Antibody Fv mutations against a bacterial PIN domain nuclease

The target is a bacterial PIN domain nuclease, or possibly one domain of it: MKDKVFIDTNIFVYAFLKNKSNRIEFQKNKCARELLKNLSNNNINTISTQVCGEYYSALSKYKIPDKTIQQSLDSILEATKVQAITKNSIIKCLSLKNKYNYSYWDSLILSSALESGSSILYSEDMQNNQIINGHLTIKNPFYEILL

The starting Fv, with its heavy chain (HC) and light chain (LC) each numbered sequentially: VH: DVQLQESGPSLVKPSQTLSLTCSVTGDAVNSLQWSWIRKFPGNRLEYMGYVFFDGSTNYNPSLKSRISITRDTSKNQYYLDLNSVTTEDTATYYCANSFKGYWGQGTLVTVSA VL: DIVLTQSPATLSVTPGNSVSLSCRASQSVDEDLHWYQQKSHESPRLLIKYADMSESGIPSRFRGRGRGTRFRLSINSVETEDFGMYFCQQDNSFPYTFGGGTKLEIK

Modelled complex:
Amino acid sequence: MKDKVFIDTNIFVYAFLKNKSNRIEFQKNKCARELLKNLSNNNINTISTQVCGEYYSALSKYKIPDKTIQQSLDSILEATKVQAITKNSIIKCLSLKNKYNYSYWDSLILSSALESGSSILYSEDMQNNQIINGHLTIKNPFYEILL
Amino acid sequence: DVQLQESGPSLVKPSQTLSLTCSVTGDAVNSLQWSWIRKFPGNRLEYMGYVFFDGSTNYNPSLKSRISITRDTSKNQYYLDLNSVTTEDTATYYCANSFKGYWGQGTLVTVSA
Amino acid sequence: DIVLTQSPATLSVTPGNSVSLSCRASQSVDEDLHWYQQKSHESPRLLIKYADMSESGIPSRFRGRGRGTRFRLSINSVETEDFGMYFCQQDNSFPYTFGGGTKLEIK
Repeated sequence: MKDKVFIDTNIFVYAFLKNKSNRIEFQKNKCARELLKNLSNNNINTISTQVCGEYYSALSKYKIPDKTIQQSLDSILEATKVQAITKNSIIKCLSLKNKYNYSYWDSLILSSALESGSSILYSEDMQNNQIINGHLTIKNPFYEILL
Repeated sequence: DVQLQESGPSLVKPSQTLSLTCSVTGDAVNSLQWSWIRKFPGNRLEYMGYVFFDGSTNYNPSLKSRISITRDTSKNQYYLDLNSVTTEDTATYYCANSFKGYWGQGTLVTVSA
Repeated sequence: DIVLTQSPATLSVTPGNSVSLSCRASQSVDEDLHWYQQKSHESPRLLIKYADMSESGIPSRFRGRGRGTRFRLSINSVETEDFGMYFCQQDNSFPYTFGGGTKLEIK
């Protein structure tokens, strides 16, 4: 049985962007590519419609040609299950924000990850190894790069 | 600092299971990958497999159903089991954190009757 | 599996001279090619990561280059402590693989 995991936006952004002139960013690129490859082999990978929008926006800011962004997003959509943001998602988001004191946007990721039934959320921006509502564990795949 | 130390038997009989432990100091069990690599007589290196920080594994197809890599996060240890060994499995076995490029000192395991 | 072919198998050099070691991949590994040194009775030591990125504490006389299928490790003005085995390793595609090694020995 494959575990269901939720993948935050920056994982995909790092996997796309190669910047060999910045050693830390290049290490994150390799780490993110290896993470996604391992997850595609062993897990059910979930994202939300928020992740899709954030990914598009992030690559646009890096001046990536629009055709290339669309092709990359198409590949992500084919490889993942997409959780829609609904009114209930937002209600849960506000509750999680109050409970855990993350930003609105990070709390919406948490809401979507819980709604998808994921046991792990891969994210750089939240506390490594924190357990949300007793069900969802946050893992920062880049934690060891900074050790 | 991260230090890795292999432990286990130095002699194993054919058809038995080779079992090794890697003990890690520091914040190491949460690393991205922890690997087993072996060096045969004649200086040939083989990447055997890894355990990922979420507990998932990936094994060299050459070792397929014979290999198992597991971890115990409460002890900062990870383990190699290699089933049904033959004399061709005689090698120096290393545990490694390939992300950081750290290797243990290696342990020679001889498989002989 | 991606085969890494290292040449020469043995390289004899007088200290002070410079050498270049070759690693060729059977298919592209992009820049995911790393160089290790292993001296007798020691564990492998990572020298160069991602084809050309020197690890902390590695002498500047070690330099890597390459991309795709052809890679080289250069050692300028070889010192006596540089003798030993050198391996290339790829982690572009699983299973990850090593080259057969180049032995650097005193002439």

Every structure and outcome here is a computed prediction of the interface, with no lab measurement behind it.

The first variant puts arginine in place of HC Phe52 and tyrosine in place of HC Phe99. In the starting design, our initial parent, Phe52 in CDR-H2 rests against target Leu35 and Asn38, and Phe99 in CDR-H3 against target Cys31, Glu144 and Ile145. Once both mutations are made, the binder is predicted to grip the target far more loosely than the parent does. No reliable pose emerges. Both add polarity at partly hydrophobic sites, but the pair cannot tell us which matters.

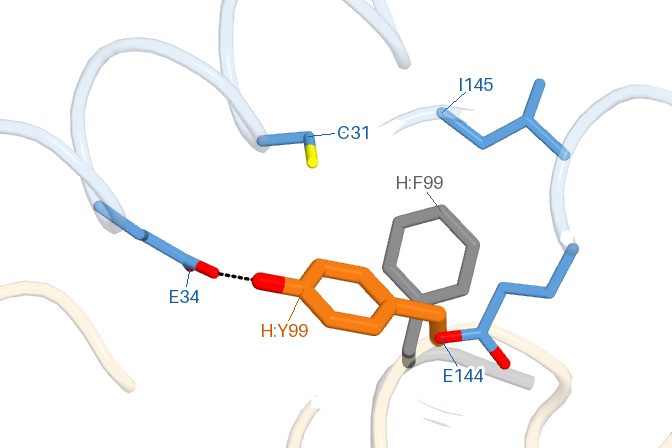
Tyrosine in place of HC Phe99 near target Cys31, Glu34, Glu144 and Ile145, with the old side chain gray, the new one orange and target residues blue. Here and below, any dashes link polar atoms that lie close in one sampled model; the description keeps to bonds found in a majority of the models.

Next come glycine in place of HC Asp27 and tryptophan in place of HC Phe53. Asp27 in CDR-H1 touches target Leu147, while Phe53 in CDR-H2 lies against target Tyr122, Lys139 and Pro141. Predicted binding with these mutations worsens sharply, and the model cannot place the binder with any certainty. Glycine might loosen its loop, or tryptophan might crowd its site.

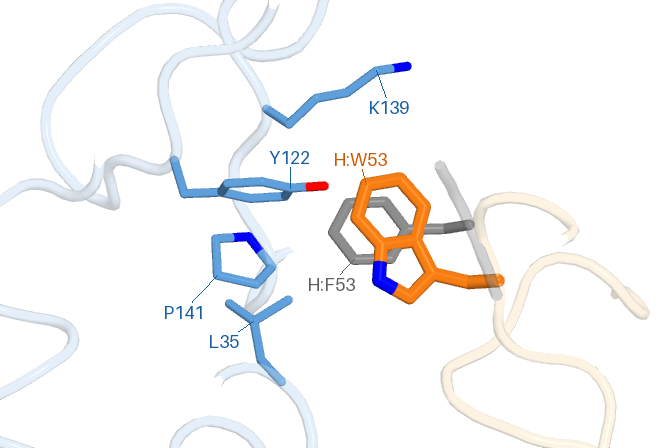
Tryptophan in place of HC Phe53, with target Leu35, Tyr122, Lys139 and Pro141.

Now take arginine in place of HC Phe52 alone, replacing the ring beside target Leu35 and Asn38. What this produces is much weaker predicted binding, again without a dependable pose. Arginine is therefore enough to do the damage, probably because a flexible, charged side chain covers leucine poorly. The effect of tyrosine at HC 99 remains unknown.

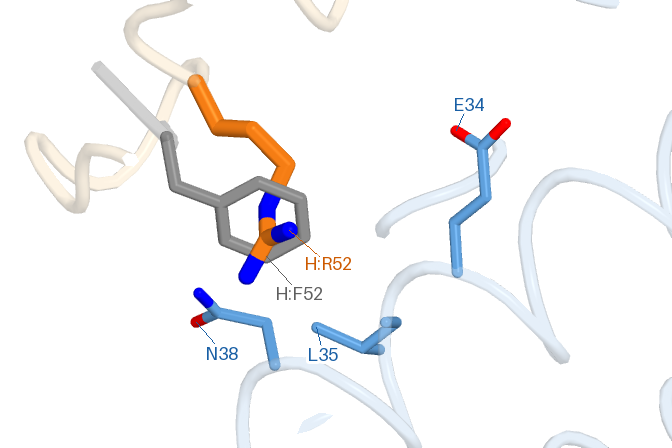
Arginine in place of HC Phe52, with target Glu34, Leu35 and Asn38.

The following variant has tyrosine in place of LC Glu55, a CDR-L2 residue that only grazes target Arg23. With this mutation, the binder is expected to hold the target far more loosely than the parent does. The pose is uncertain, and so slight an original contact does not explain the drop, though losing a negative charge near arginine could contribute.

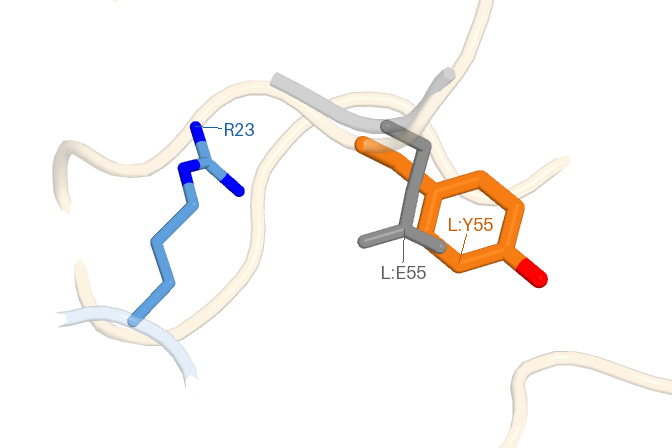
Tyrosine in place of LC Glu55, with target Arg23.

Also in CDR-L2 is serine in place of LC Tyr50. The tyrosine lies against target Phe26 and Lys30 and has a backbone-mediated hydrogen bond with target Lys20. Modelled binding with serine worsens, and there is no trustworthy pose to inspect. Serine is presumably too small to cover the phenylalanine ring and the lysine's hydrocarbon stem.

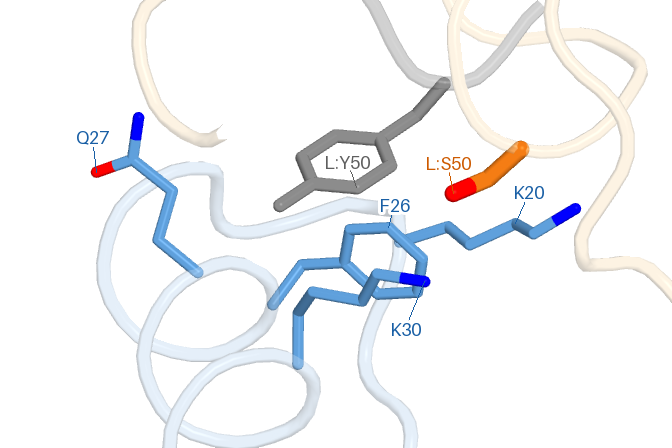
Serine in place of LC Tyr50, with target Lys20, Phe26, Gln27 and Lys30.

Back in CDR-H2, a variant combines methionine in place of HC Tyr50 with aspartate in place of HC Ser56. Both original residues hydrogen bond to target Asn38, and the serine also touches target Asn42. What the pair produces is far weaker computed binding, with no settled placement. Methionine cannot supply the hydroxyl's bond, and aspartate adds bulk and charge, but their effects cannot be separated.

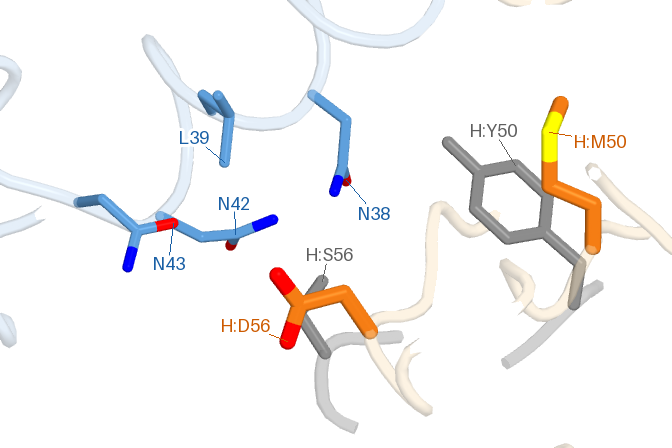
Aspartate in place of HC Ser56 and methionine in place of HC Tyr50, with target Asn38, Leu39, Asn42 and Asn43.

Then there is tryptophan in place of HC Phe52, a larger aromatic against target Leu35 and Asn38. Once it is in, the predicted grip is much looser than the parent's, and the pose is unresolved. Taken with arginine, this suggests a site that needs a hydrophobic side chain of about phenylalanine's size.

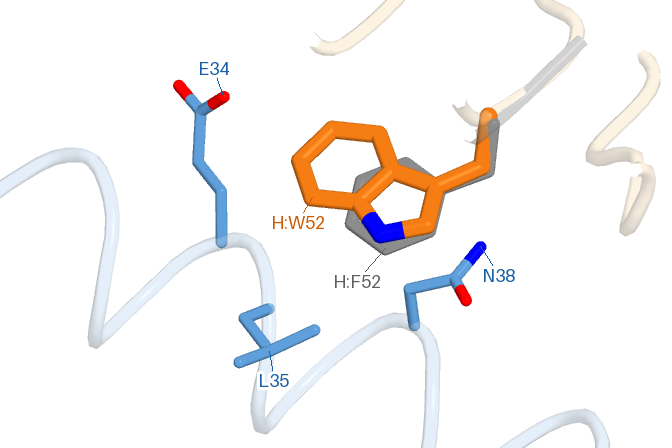
Tryptophan in place of HC Phe52, with target Glu34, Leu35 and Asn38.

The next mutation is tryptophan in place of LC Met53, which sits in CDR-L2 against target Lys20, Arg23 and Phe26. Predicted binding with tryptophan improves, and this variant becomes the parent. The partners stay the same, so the likely gain is a broader surface against the phenylalanine and the long basic side chains. Elsewhere, HC Leu32 reaches target Ile145, and HC Ser31 trades its hydrogen bond to target Glu144 for simple contact.

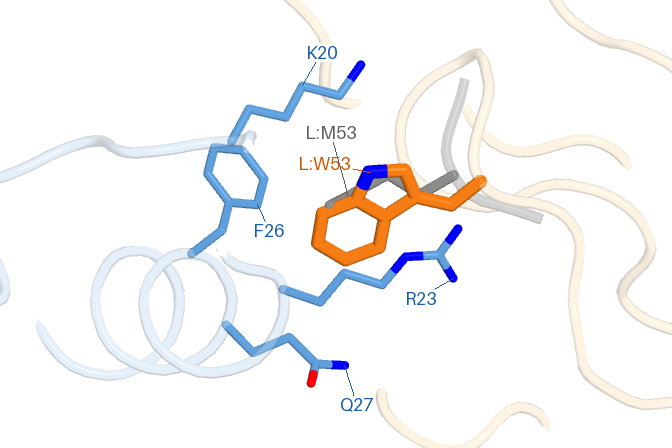
Tryptophan in place of LC Met53, with target Lys20, Arg23, Phe26 and Gln27.

On that background come arginine in place of HC Leu32 and proline in place of HC Phe53. Leu32 in CDR-H1 touches target Ile145, and Phe53 now contacts target Leu35, Tyr122, Asn140 and Pro141. What these mutations produce is essentially unaltered predicted binding, so the parent stays. The pose shifts, with arginine against target Tyr143 and Glu144 and proline in a backbone-mediated hydrogen bond with target Lys139. HC Asp27 and Asn30 also gain hydrogen bonds, so new contacts may offset the lost hydrophobic ones.

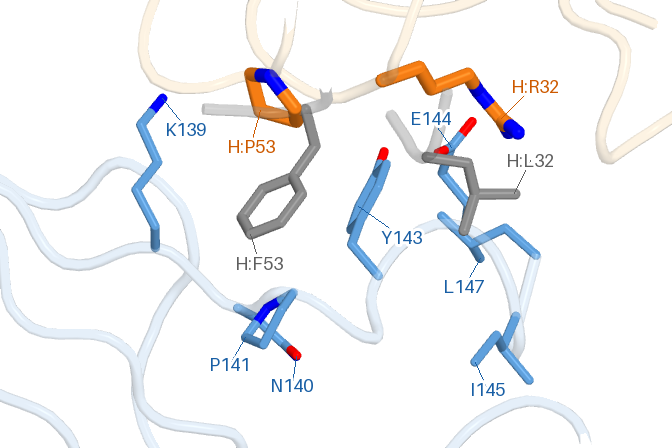
Proline in place of HC Phe53 and arginine in place of HC Leu32, with target Lys139, Pro141, Tyr143 and Glu144 among the nearby residues.

Another variant has asparagine in place of HC Tyr50, whose side chain in this parent leans on target Glu34 and hydrogen bonds to it and to target Asn38. Once the mutation is made, the binder is predicted to grip more tightly, and it becomes the new parent. Asparagine itself makes no consistent contact. Instead the pose shifts: HC Asn30 meets target Tyr143, HC Leu32 moves from target Ile145 to Pro141, and HC Ser31 regains its bond to target Glu144. Removing the ring may let the heavy chain settle better, which makes lost tyrosine bonds a doubtful explanation for the earlier methionine and aspartate result.

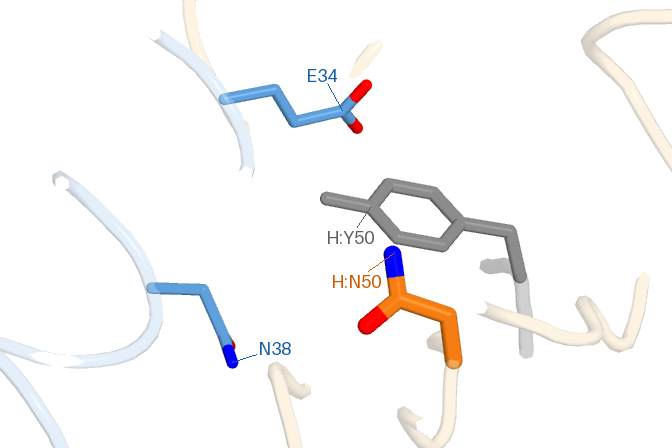
Asparagine in place of HC Tyr50, with target Glu34 and Asn38.

Next are alanine in place of HC Ser31 and glycine in place of HC Ser56. Ser31 has that bond to target Glu144, while Ser56 touches target Lys2 and Asn42 and bonds to target Asn38. Modelled binding with the pair improves greatly, and both are carried forward. Alanine has a backbone-mediated hydrogen bond with target Lys139, and glycine just skims target Lys2, Asn38, Asn42 and Asn43. HC Asp54 gains a bond to target Asn38 as HC Asn58 loses one. Smaller residues may let both loops fit closer, though neither mutation can take the credit alone.

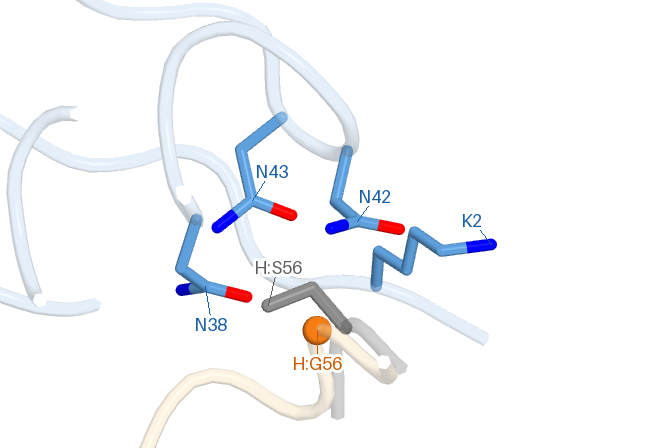
Glycine in place of HC Ser56, with target Lys2, Asn38, Asn42 and Asn43.

Now consider glycine in place of HC Leu32, which by this point nestles against target Leu35, Tyr122 and Pro141. What glycine produces is far weaker predicted binding. It only brushes target Glu144, and although HC Phe53 picks up target Tyr122 and Pro141, HC Phe52 loses target Leu35. The position probably needs a substantial side chain. Arginine, tolerated earlier alongside proline in another pose, at least supplied that bulk.

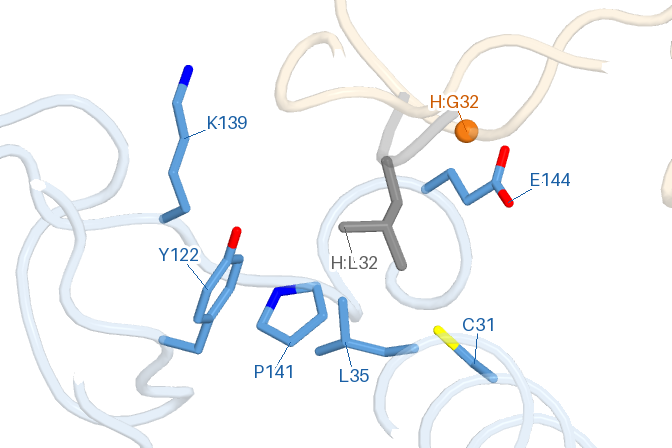
Glycine in place of HC Leu32, with target Leu35, Tyr122, Pro141 and Glu144 among the nearby residues.

One position earlier is lysine in place of HC Ala31, the residue with the backbone-mediated bond to target Lys139. With lysine, the binder is expected to grip more loosely than the parent does. The new side chain has only glancing contact with target Glu144 and Ile145 and forms no salt bridge. The pose shifts, and HC Leu32 loses target Leu35 and Tyr122, suggesting that a long side chain here unseats its neighbor.

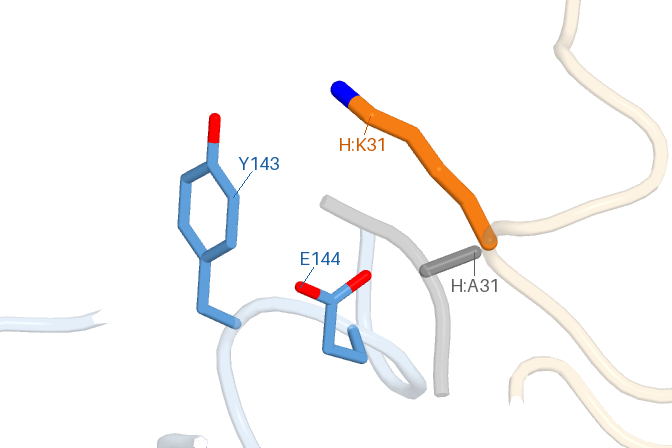
Lysine in place of HC Ala31, with target Tyr143 and Glu144.

In CDR-L1, a variant puts phenylalanine in place of LC Glu31, which forms a salt bridge with target Lys18 and touches target Lys20 and Phe26. Computed binding with phenylalanine worsens. The ring keeps the latter contacts but cannot pair with Lys18, so this lysine-rich edge appears to prefer an acid. HC Leu32 also loses target Leu35 and Tyr122, a distant change that the local contacts do not explain.

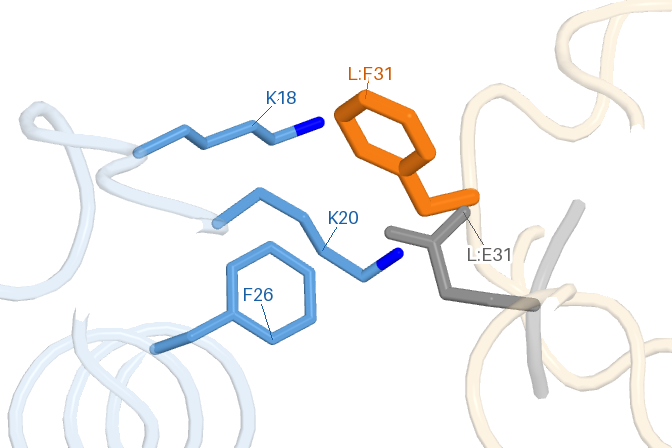
Phenylalanine in place of LC Glu31, with target Lys18, Lys20 and Phe26.

Then comes alanine in place of HC Gly56, which lightly touches target Lys2, Asn38, Asn42 and Asn43. What the added methyl produces is weaker predicted binding. Alanine's own contacts stay slight, but HC Asp54 loses its bond to target Asn38 and HC Thr57 its backbone-mediated bond with target Asn42, while HC Asn58 bonds to Asn38 again. Glycine probably allows a loop shape or closeness that a side chain hinders.

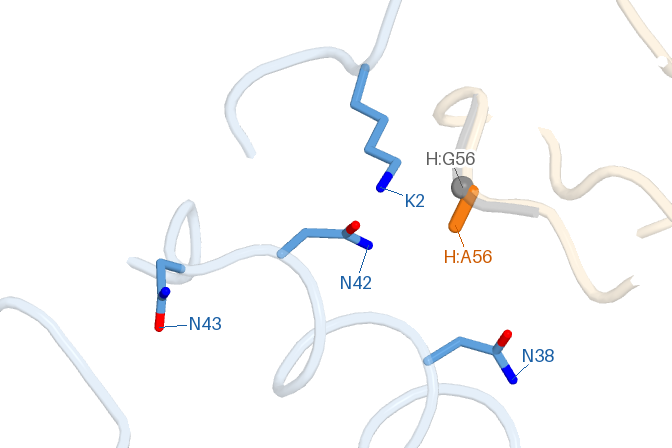
Alanine in place of HC Gly56, with target Lys2, Asn38, Asn42 and Asn43.

The best design overall carries HC Ala31, Asn50 and Gly56 with LC Trp53. It is predicted to bind far better than the start, with a confidently modelled interface.

Its sequence is: VH: DVQLQESGPSLVKPSQTLSLTCSVTGDAVNALQWSWIRKFPGNRLEYMGNVFFDGGTNYNPSLKSRISITRDTSKNQYYLDLNSVTTEDTATYYCANSFKGYWGQGTLVTVSA VL: DIVLTQSPATLSVTPGNSVSLSCRASQSVDEDLHWYQQKSHESPRLLIKYADWSESGIPSRFRGRGRGTRFRLSINSVETEDFGMYFCQQDNSFPYTFGGGTKLEIK

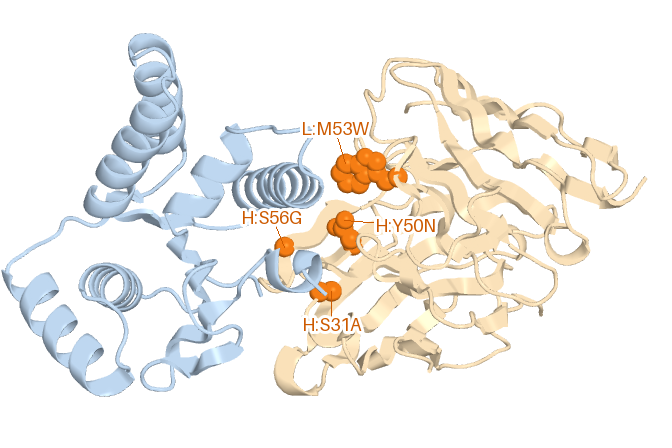
The final complex, with the target pale blue, the binder pale orange and side chains that differ from the start as orange spheres.

For this target, the predictions favor hydrophobic cover in two regions. Around target Leu35, Tyr122 and Pro141, they favor leucine at HC 32 and phenylalanine at HC 52. Around target Arg23, Phe26, Gln27 and Lys30, they favor large aromatics, tyrosine at LC 50 and tryptophan at LC 53. HC Phe53 and Phe99 also line the interface, though neither was changed alone.

Polar contacts complete the modelled fit. LC Glu31 pairs with target Lys18, LC Asp32 and Asp91 pair with target Lys30, and HC Asp54 hydrogen bonds to target Asn38, Asn43 and Tyr122. Of these, only Glu31 was tested. Nearby, the predictions favor small residues: alanine at HC 31, asparagine at HC 50 and glycine at HC 56. They argue against arginine or tryptophan at HC 52, lysine at HC 31, even a methyl at HC 56, stripping the bulk from HC 32 or LC 50, and trading the glutamates at LC 31 and 55 for aromatics.